The target was a DUF1828 domain-containing protein from Methanomassiliicoccales, possibly a single domain of it.

Target sequence: MVAGIRSSLSMADVDGMIAEMKEALCPEVSAEEVGKDTYRIHTGYFFQDGDELYIVLRRGENGWVLTDNGHTVMWLSYEDFELTESQMSALTRTPPCSYARYDGGCIWVPIGETDAGGAIRSIVQVILGAADLLYLNRRNARIMPS

Starting antibody Fv, numbered sequentially along each chain: VH: QVQLQESGPGLVAPSQSLSITCTVSGFSLINALINWVRQPPGKGLEWLGMIQGDILIDYNSALKSRLSISKDNSKSQVFLKMNSLHTDDTARYYCARNRMGFMHYWGQGTTLTVSS VL: DIVLTQSPASLSASVGETVTITCRASGNIGRWVAWYQQKQGKSPQLLVYSANRLADGVPSRFSGSGSGTQYSLKINSLQPEDFGSYYCQHDNMESSTFGGGTKLEIK

Backbone model:
């Protein structure tokens, strides 16, 4: 029931705004072949320094995988920041981030536990979350380096 | 504490097949990135391949047709298999685990001699 | 594939000297560079990763530098335990390659 909605907005106006929100939040995703069974995925998401997130789609043993091929950790290293296992565990605790795996400096999401839309959402959120740790109270992040 | 230990047959005849086992401890193998590297006597290091988690396996392109990497998470073991052995495959074979994009942890290595 | 050309292939030096080993890449590899030390009969050990970060427990007399295609490992004030072989490595997380190595010997 729209009971209690006596504002100047109608549901038709709200539907129009929702359509505009969807258009803005769904940037054009494109793929560029960069190797055998390997595609660079352009998501339109960027680190705060203006670098585009690095994400590739690769064929694995049991299907396709989205991975950053270690670029997020490398980007953080230019800022003298090192992710800990504890920090990554916190970043991947809840959906959609819980589809992501992390080890050896790489973040990846198998496409199979979730579809491709879920996988891209997962890896983008984890990468941006990791980058945000750099900006959220660097003193506290450095106090807990391990 | 992170540890890796390689074991293998030691001596094998040419044209036969090799299986080397890397047994790990101190970390979960499930998502781990494990490399295989070899070193012929008196020569440099040569990367053979890697397995990342259960899903991504990459090989040295020059050796790819002869190599297979697999693992058994319940046994904490990674396997390197190589077929059609030559005397040039004589080397010390290492497994190594990545941290921060590079091989922070190495096993002690195991020597394979390919001789008739 | 990236090719690493390491120089010199061998180097003789005395305790207390400062030496520099170089690694040239066939293309731009950014910070995707590491250096390993291998003493005779032992496994390689990581010295430097991400071009210039020291691995845990590595003395500060070791330093890595470089960008683009040219990288160096510098060892200040050589100690007896520093003699052995040194390798540079490039790793892009899909493949890896090593330089040819540098053997550092007591003069």
């Amino acid at each position: 029931m729209v009971a209690g909605i006596r504002s100047s907005l109608s549901m038709a106006d709200v539907d129009g705004m929702i359509a505009e929100m969807k258009e803005a939040l769904c940037p054009e995703v494109s793929a560029e072949e960069v190797g055998k069974d390997t595609y660079r995925i352009h998501t339109g998401y960027f680190f705060q320094d203006g670098d585009e997130l690095y994400i590739v789609l690769r064929r694995g043993e049991n299907g396709w995988v989205l991975t950053d091929n270690g670029h997020t950790v490398m980007w953080l290293s230019y800022e003298d920041f090192e992710l800990t296992e504890s920090q990554m565990s916190a970043l991947t605790r809840t959906p959609p981030c819980s589809y992501a795996r992390y080890d050896g400096g790489c973040i990846w999401v198998p496409i199979g536990e979730t579809d491709a839309g879920g996988a891209i959402r997962s890896i983008v959120q984890v990468i941006l979350g990791a980058a945000d740790l750099l900006y959220l109270n660097r003193r506290n992040a450095r106090i807990m380096p391990s | 504490q992170v540890q890796l230990q390689e074991s293998g047959p030691g001596l094998v005849a040419p044209s036969q097949s090799l299986s080397i086992t890397c047994t790990v401890s101190g970390f979960s193998l499930i998502n781990a990135l494990i490399n295989w590297v070899r070193q012929p006597p008196g020569k440099g290091l040569e990367w053979l391949g890697m397995i990342q988690g259960d899903i991504l396996i990459d090989y040295n392109s020059a050796l790819k047709s002869r190599l297979s990497i697999s693992k058994d998470n319940s046994k904490s073991q990674v396997f390197l298999k190589m077929n059609s052995l030559h005397t040039d495959d004589t080397a010390r074979y290492y497994c190594a685990r990545n941290r921060m994009g590079f091989m922070h942890y190495w096993g002690q290595g195991t020597t394979l001699t390919v001789s008739s | 594939d990236i090719v690493l050309t390491q120089s010199p292939a061998s180097l003789s030096a005395s305790v207390g000297e400062t030496v520099t080993i170089t690694c040239r890449a066939s293309g731009n590899i950014g910070r995707w560079v590491a250096w390993y030390q291998q003493k005779q009969g032992k496994s390689p050990q990581l010295l430097v990763y991400s071009a210039n970060r020291l691995a845990d427990g590595v003395p500060s007399r070791f330093s890595g530098s470089g960008s683009g295609t040219q990288y160096s490992l510098k060892i200040n004030s050589l100690q007896p335990e520093d003699f052995g072989s040194y390798y540079c490595q490039h790793d892009n997380m899909e493949s890896s390659t090593f330089g040819g190595g540098t053997k550092l010997e007591i003069k």

Target and binder were modelled together, so every structure and binding outcome below is a prediction rather than a measurement.

## Round 1: VH 31 and VL 93

Together, VH p.Asn31Asp and VL p.Met93Gly gave a predicted gain over the starting antibody, and the variant became the working design. In CDR-H1, aspartate lay against target Arg101 and Trp108, as asparagine had, but brought a negative charge beside the arginine. In CDR-L3, methionine had rested on target Asn69 and Cys106, whereas glycine only grazed Arg58 and Asn69. Elsewhere, VL Tyr49 gained a hydrogen bond to target Glu82, and VL Arg31 gained one to the backbone of target Ser77 while leaving Met74. Better charge pairing or reduced crowding may have helped, but neither swap could be credited alone.

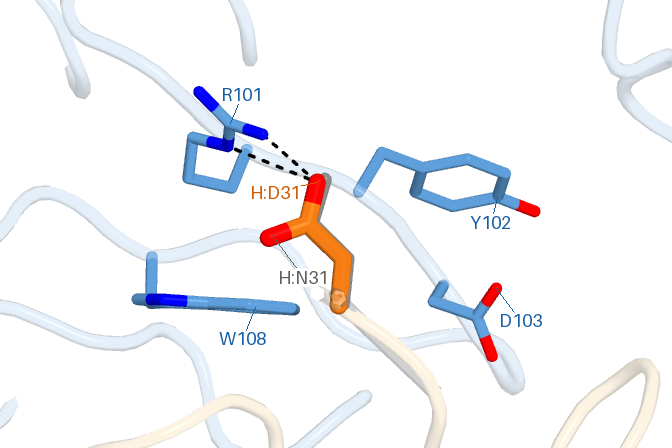
VH p.Asn31Asp beside target Arg101 and Trp108, with the old side chain gray, the new one orange and target residues blue. In every panel, a dashed line is a polar contact in that particular model; some don't hold up in repeat predictions, and the text doesn't count them.

## Round 2: VH 31

With VH p.Asp31Met, predicted affinity was far lower, and the swap was dropped. Aspartate had sat against target Arg101 and Trp108, but the methionine variant could not be placed reliably on the target. The site probably suited a short, polar side chain better than a long, hydrophobic one.

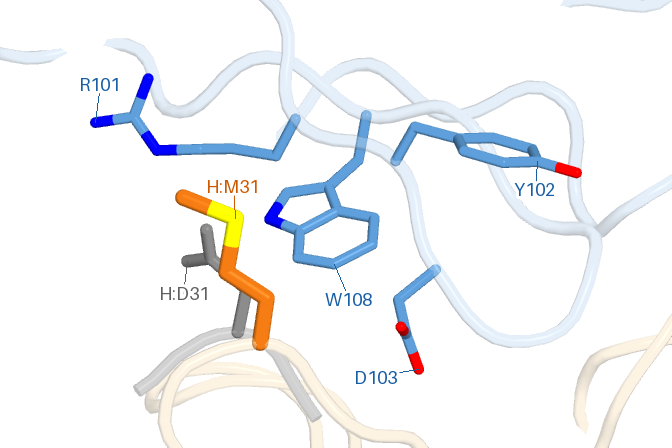
VH p.Asp31Met with target Arg101, Tyr102, Asp103 and Trp108.

## Round 3: VH 99 and VL 53

Combining VH p.Arg99Thr with VL p.Arg53His produced a large predicted loss, so neither was kept. At VH 99 in CDR-H3, both arginine and threonine merely brushed target Gly104. In CDR-L2, VL Arg53 had formed salt bridges with target Asp80 and Glu82, which histidine exchanged for a hydrogen bond to Asp80 and contact with Ser77, including a bond to its backbone. Shorter and mostly uncharged, histidine seemed a poor partner for this acidic patch, although the VH swap may have contributed.

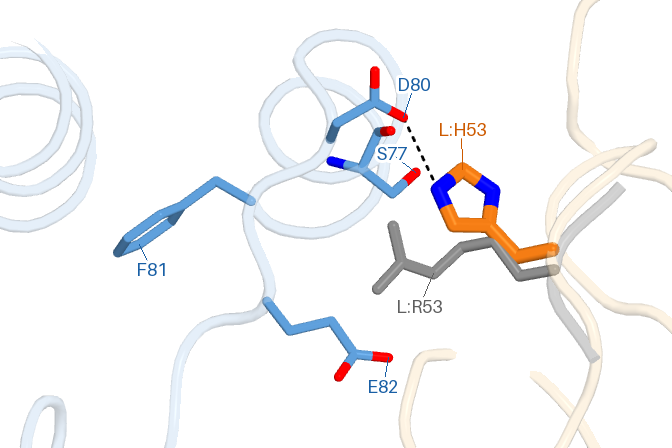
VL p.Arg53His with target Ser77, Asp80 and Glu82.

## Round 4: VH 58 and VH 99

The variant carrying VH p.Asp58Leu and VH p.Arg99Ser was predicted to bind much more weakly and was set aside. Leucine in CDR-H2 gave up the aspartate's salt bridge to target Arg58 and scarcely reached target Arg59 and Gly60. VH Ser99 gained a hydrogen bond to the backbone of target Gly104, but its neighbours VH Met100 and Phe102 lost contact with target Glu82 and Met74, respectively. New contacts in both loops apparently failed to compensate, and the broken charge pair was a plausible, unproven cause.

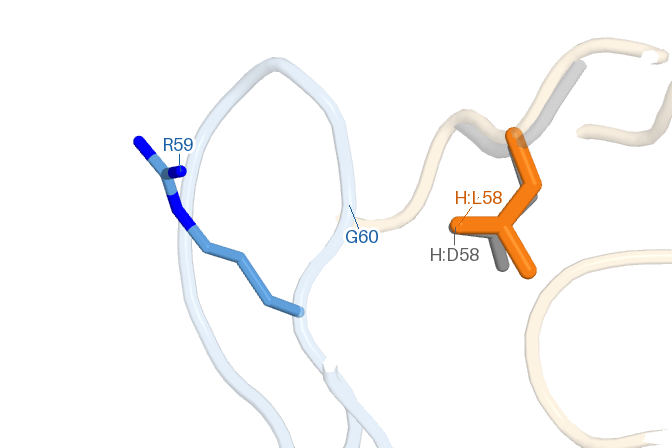
VH p.Asp58Leu near target Arg59 and Gly60, with the old binder superimposed on the new pose.

## Round 5: VH 55

VH p.Ile55Val left predicted affinity essentially unchanged, and isoleucine was retained. Both CDR-H2 residues touched target Val65 and made a backbone-to-backbone hydrogen bond with Glu61. Valine traded target Gly60 for Trp108 and Pro110, suggesting that either branched hydrophobic side chain could serve here.

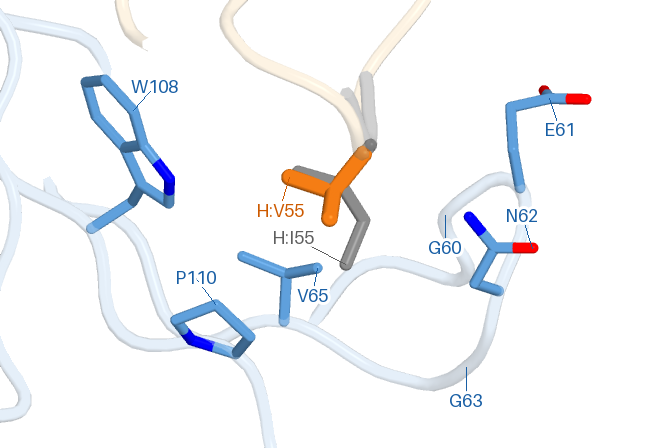
VH p.Ile55Val among target Gly60, Glu61, Val65, Trp108 and Pro110.

## Round 6: VH 31 and VL 53

Predicted affinity fell sharply with VH p.Asp31Gln and VL p.Arg53His, and both were discarded. Glutamine preserved the contacts with target Arg101 and Trp108, though it was longer and uncharged. Histidine again replaced the salt bridges to target Asp80 and Glu82 with hydrogen bonds to Asp80 and the Ser77 backbone. Its presence in two large predicted losses cast suspicion on it without isolating its effect.

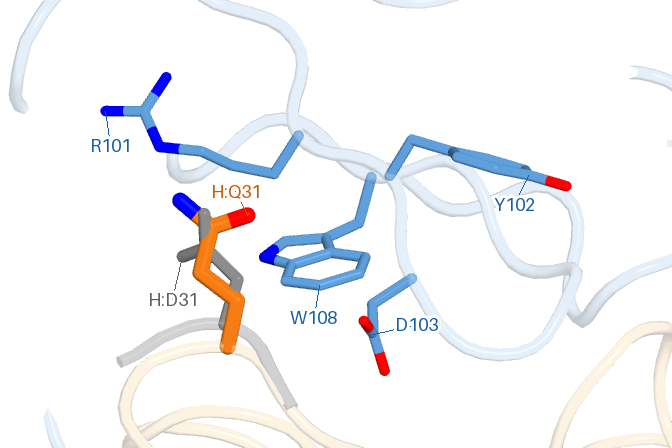
VH p.Asp31Gln beside target Arg101 and Trp108.

## Round 7: VL 93

On its own, VL p.Gly93Leu lowered predicted affinity, so glycine stayed. Leucine pressed against target Asn69, which glycine had hardly met, and VL Arg31 returned to target Met74, as in the starting antibody. More contact was therefore no advantage. Given the earlier removal of methionine, this position may have favored minimal bulk or glycine's backbone freedom.

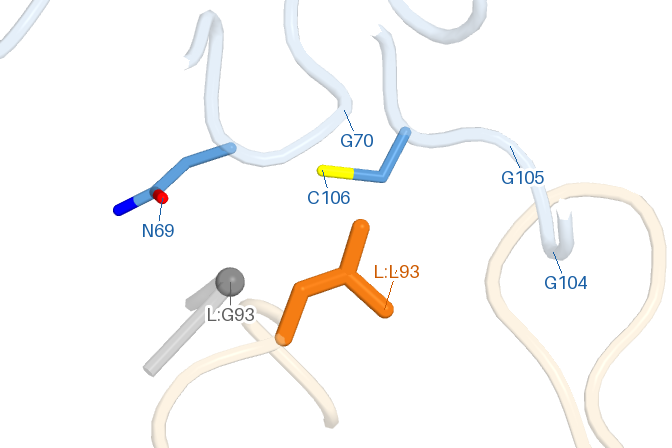
VL p.Gly93Leu near target Asn69, Gly70 and Cys106.

## Round 8: VH 52

VH p.Gln52Arg was predicted to bind more weakly and was not adopted. Glutamine in CDR-H2 had leaned on target Trp108. Arginine kept that contact and added Cys106, but placed its positive charge close to target Arg58. Repulsion probably outweighed the extra packing.

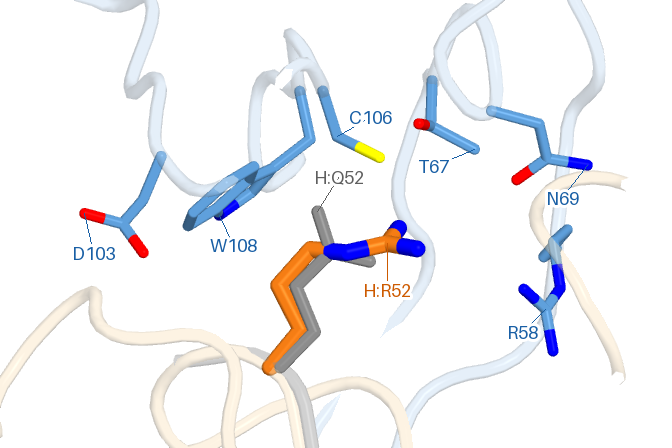
VH p.Gln52Arg with target Arg58, Cys106 and Trp108.

## Round 9: VH 56 and VL 53

A large predicted loss followed VH p.Leu56Thr with VL p.Arg53Lys, leaving the working design as it was. VH Leu56 in CDR-H2 had covered target Arg58 and Val65, while VL Arg53 had paired with target Asp80 and Glu82. The variant yielded no dependable binding geometry. Threonine offered less hydrophobic surface, and lysine kept the charge without arginine's broad hydrogen-bonding group, so either could have been responsible.

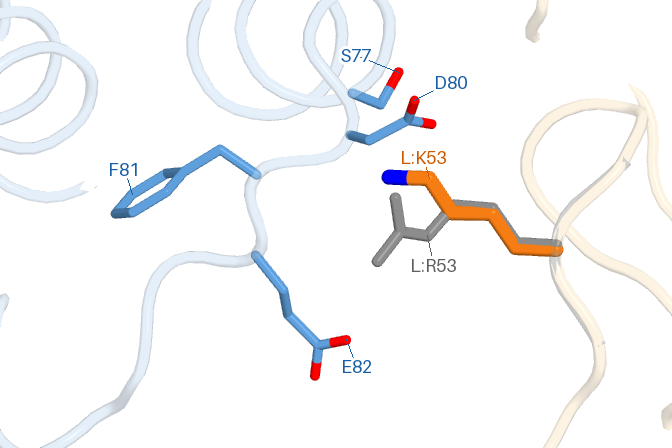
VL p.Arg53Lys near target Asp80 and Glu82, with the variant overlaid on the earlier design's pose.

## Round 10: VH 100 and VL 53

For VH p.Met100Pro plus VL p.Arg53Leu, predicted affinity was much lower, and the pair was rejected. Both original residues had engaged target Glu82, methionine by packing and arginine by a salt bridge, and the variant's placement was too uncertain to assign new contacts. Proline may have distorted CDR-H3, while leucine had no charge to offer the acidic patch.

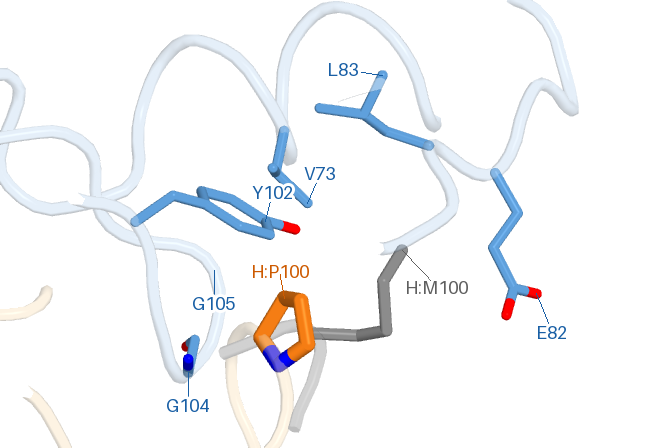
VH p.Met100Pro near target Val73 and Glu82, with the variant overlaid on the earlier design's pose.

## Round 11: VH 101

VH p.Gly101Val was predicted to bind more tightly and was carried into the working design. Valine preserved glycine's backbone-to-backbone hydrogen bond with target Gly104 and added contacts with Gly70 and the helical Met74. A compact hydrophobic side chain in CDR-H3 seemingly filled unused space. VL Arg53 lost its salt bridge to target Asp80, suggesting that this particular bridge was dispensable.

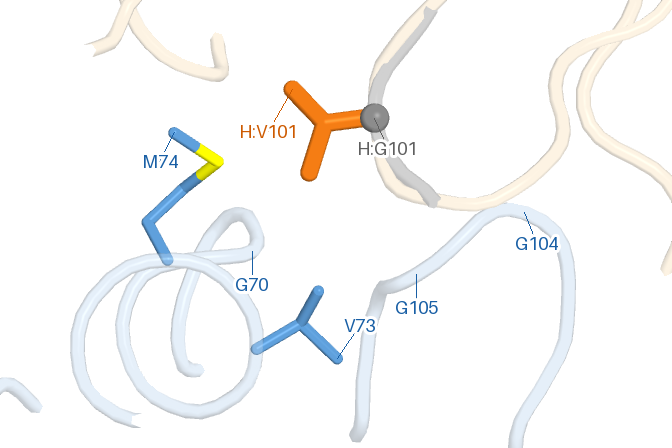
VH p.Gly101Val with target Gly70, Met74 and Gly104.

## Round 12: VL 31

Against the updated working design, VL p.Arg31Leu made no appreciable difference to predicted affinity and was not taken forward. Leucine in CDR-L1 still lay along target Ser77 and Tyr78 but lacked arginine's hydrogen bonds to Ser77. Meanwhile, VL Arg53 regained its bridge to target Asp80. The lost bonds were perhaps worth little, or were offset by that bridge.

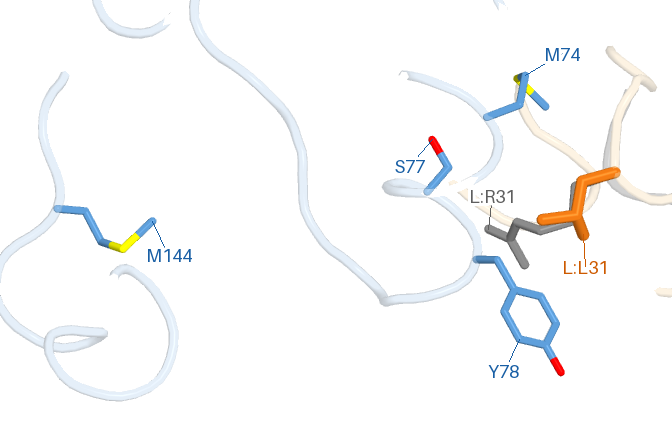
VL p.Arg31Leu beside target Ser77 and Tyr78.

## Round 13: VH 52 and VL 50

VH p.Gln52Glu and VL p.Ser50Thr together brought a large predicted loss and were abandoned. VH Gln52 had touched target Trp108 and now also hydrogen-bonded to the backbone of Asp103, while VL Ser50 in CDR-L2 had only skimmed target Met74 and Ser77. No trustworthy complex emerged for the variant. Glutamate would have removed a hydrogen-bond donor and put negative charge near target Asp103, though crowding by threonine could not be excluded.

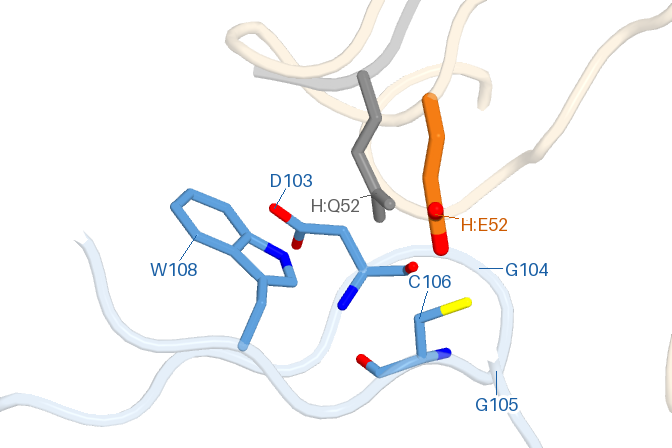
VH p.Gln52Glu with target Asp103, Cys106 and Trp108.

## Round 14: VH 32 and VH 57

With VH p.Ala32Asn and VH p.Ile57Val, predicted affinity was lower, and neither was retained. Asparagine in CDR-H1 formed a hydrogen bond to target Asp103, which alanine had scarcely approached. In CDR-H2, the shorter valine lost most of isoleucine's contact with target Glu61. The lost packing may have outweighed the new bond, but the contacts did not settle which swap was costly.

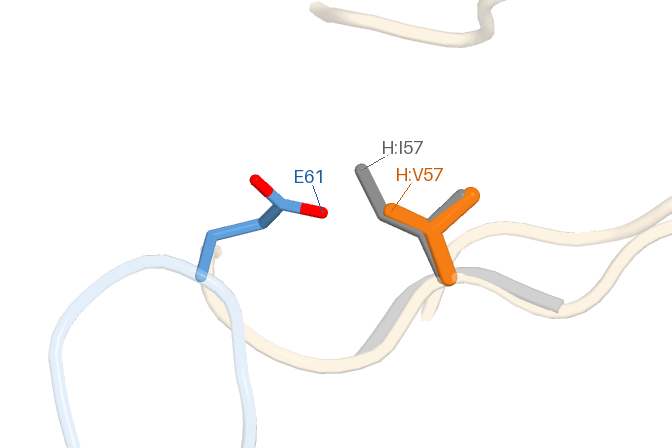
VH p.Ile57Val beside target Glu61.

## The resulting design and the target's preferences

The best design overall came from round 11 and carried VH p.Asn31Asp, VH p.Gly101Val and VL p.Met93Gly. It was predicted to bind far more tightly than the starting antibody, with a confidently modelled interface.

Final sequence: VH: QVQLQESGPGLVAPSQSLSITCTVSGFSLIDALINWVRQPPGKGLEWLGMIQGDILIDYNSALKSRLSISKDNSKSQVFLKMNSLHTDDTARYYCARNRMVFMHYWGQGTTLTVSS VL: DIVLTQSPASLSASVGETVTITCRASGNIGRWVAWYQQKQGKSPQLLVYSANRLADGVPSRFSGSGSGTQYSLKINSLQPEDFGSYYCQHDNGESSTFGGGTKLEIK

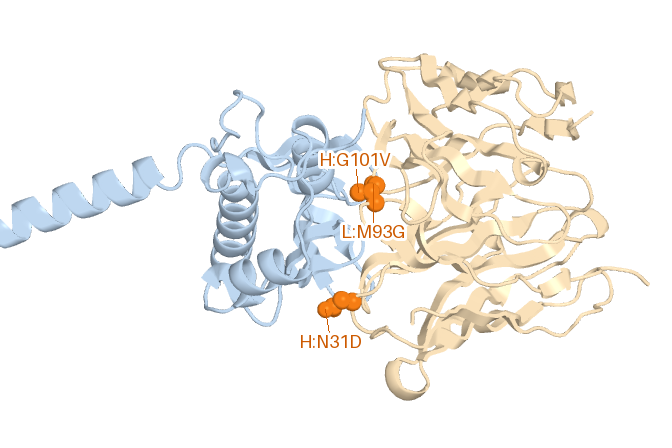
The whole final complex, with the target pale blue, the binder pale orange and side chains differing from the start shown as orange spheres.

The predictions favored complementary charges around the site. In the final model, VH Asp31 formed a salt bridge with target Arg101, VH Asp58 and VL Glu94 with target Arg58, VH Arg97 with target Asp103, and VH Arg99 and VL Arg53 with target Glu82. Every variant replacing VL Arg53 showed a large predicted loss, although each carried a second swap.

Between these charges, the models favored a compact hydrophobic residue at VH 101 against target Gly70 and Met74, the only swap to give a predicted gain by itself. They also supported isoleucine or valine at VH 55 and, less directly, leucine at VH 56 and isoleucine at VH 57. Neutral, polar glutamine was preferred at VH 52 and glycine at VL 93, while VL 31 tolerated arginine or leucine. The predictions argued against methionine at VH 31, positive charge near target Arg58, bulk at VL 93 and, more tentatively, giving up the charge pairs with target Arg58 and Glu82.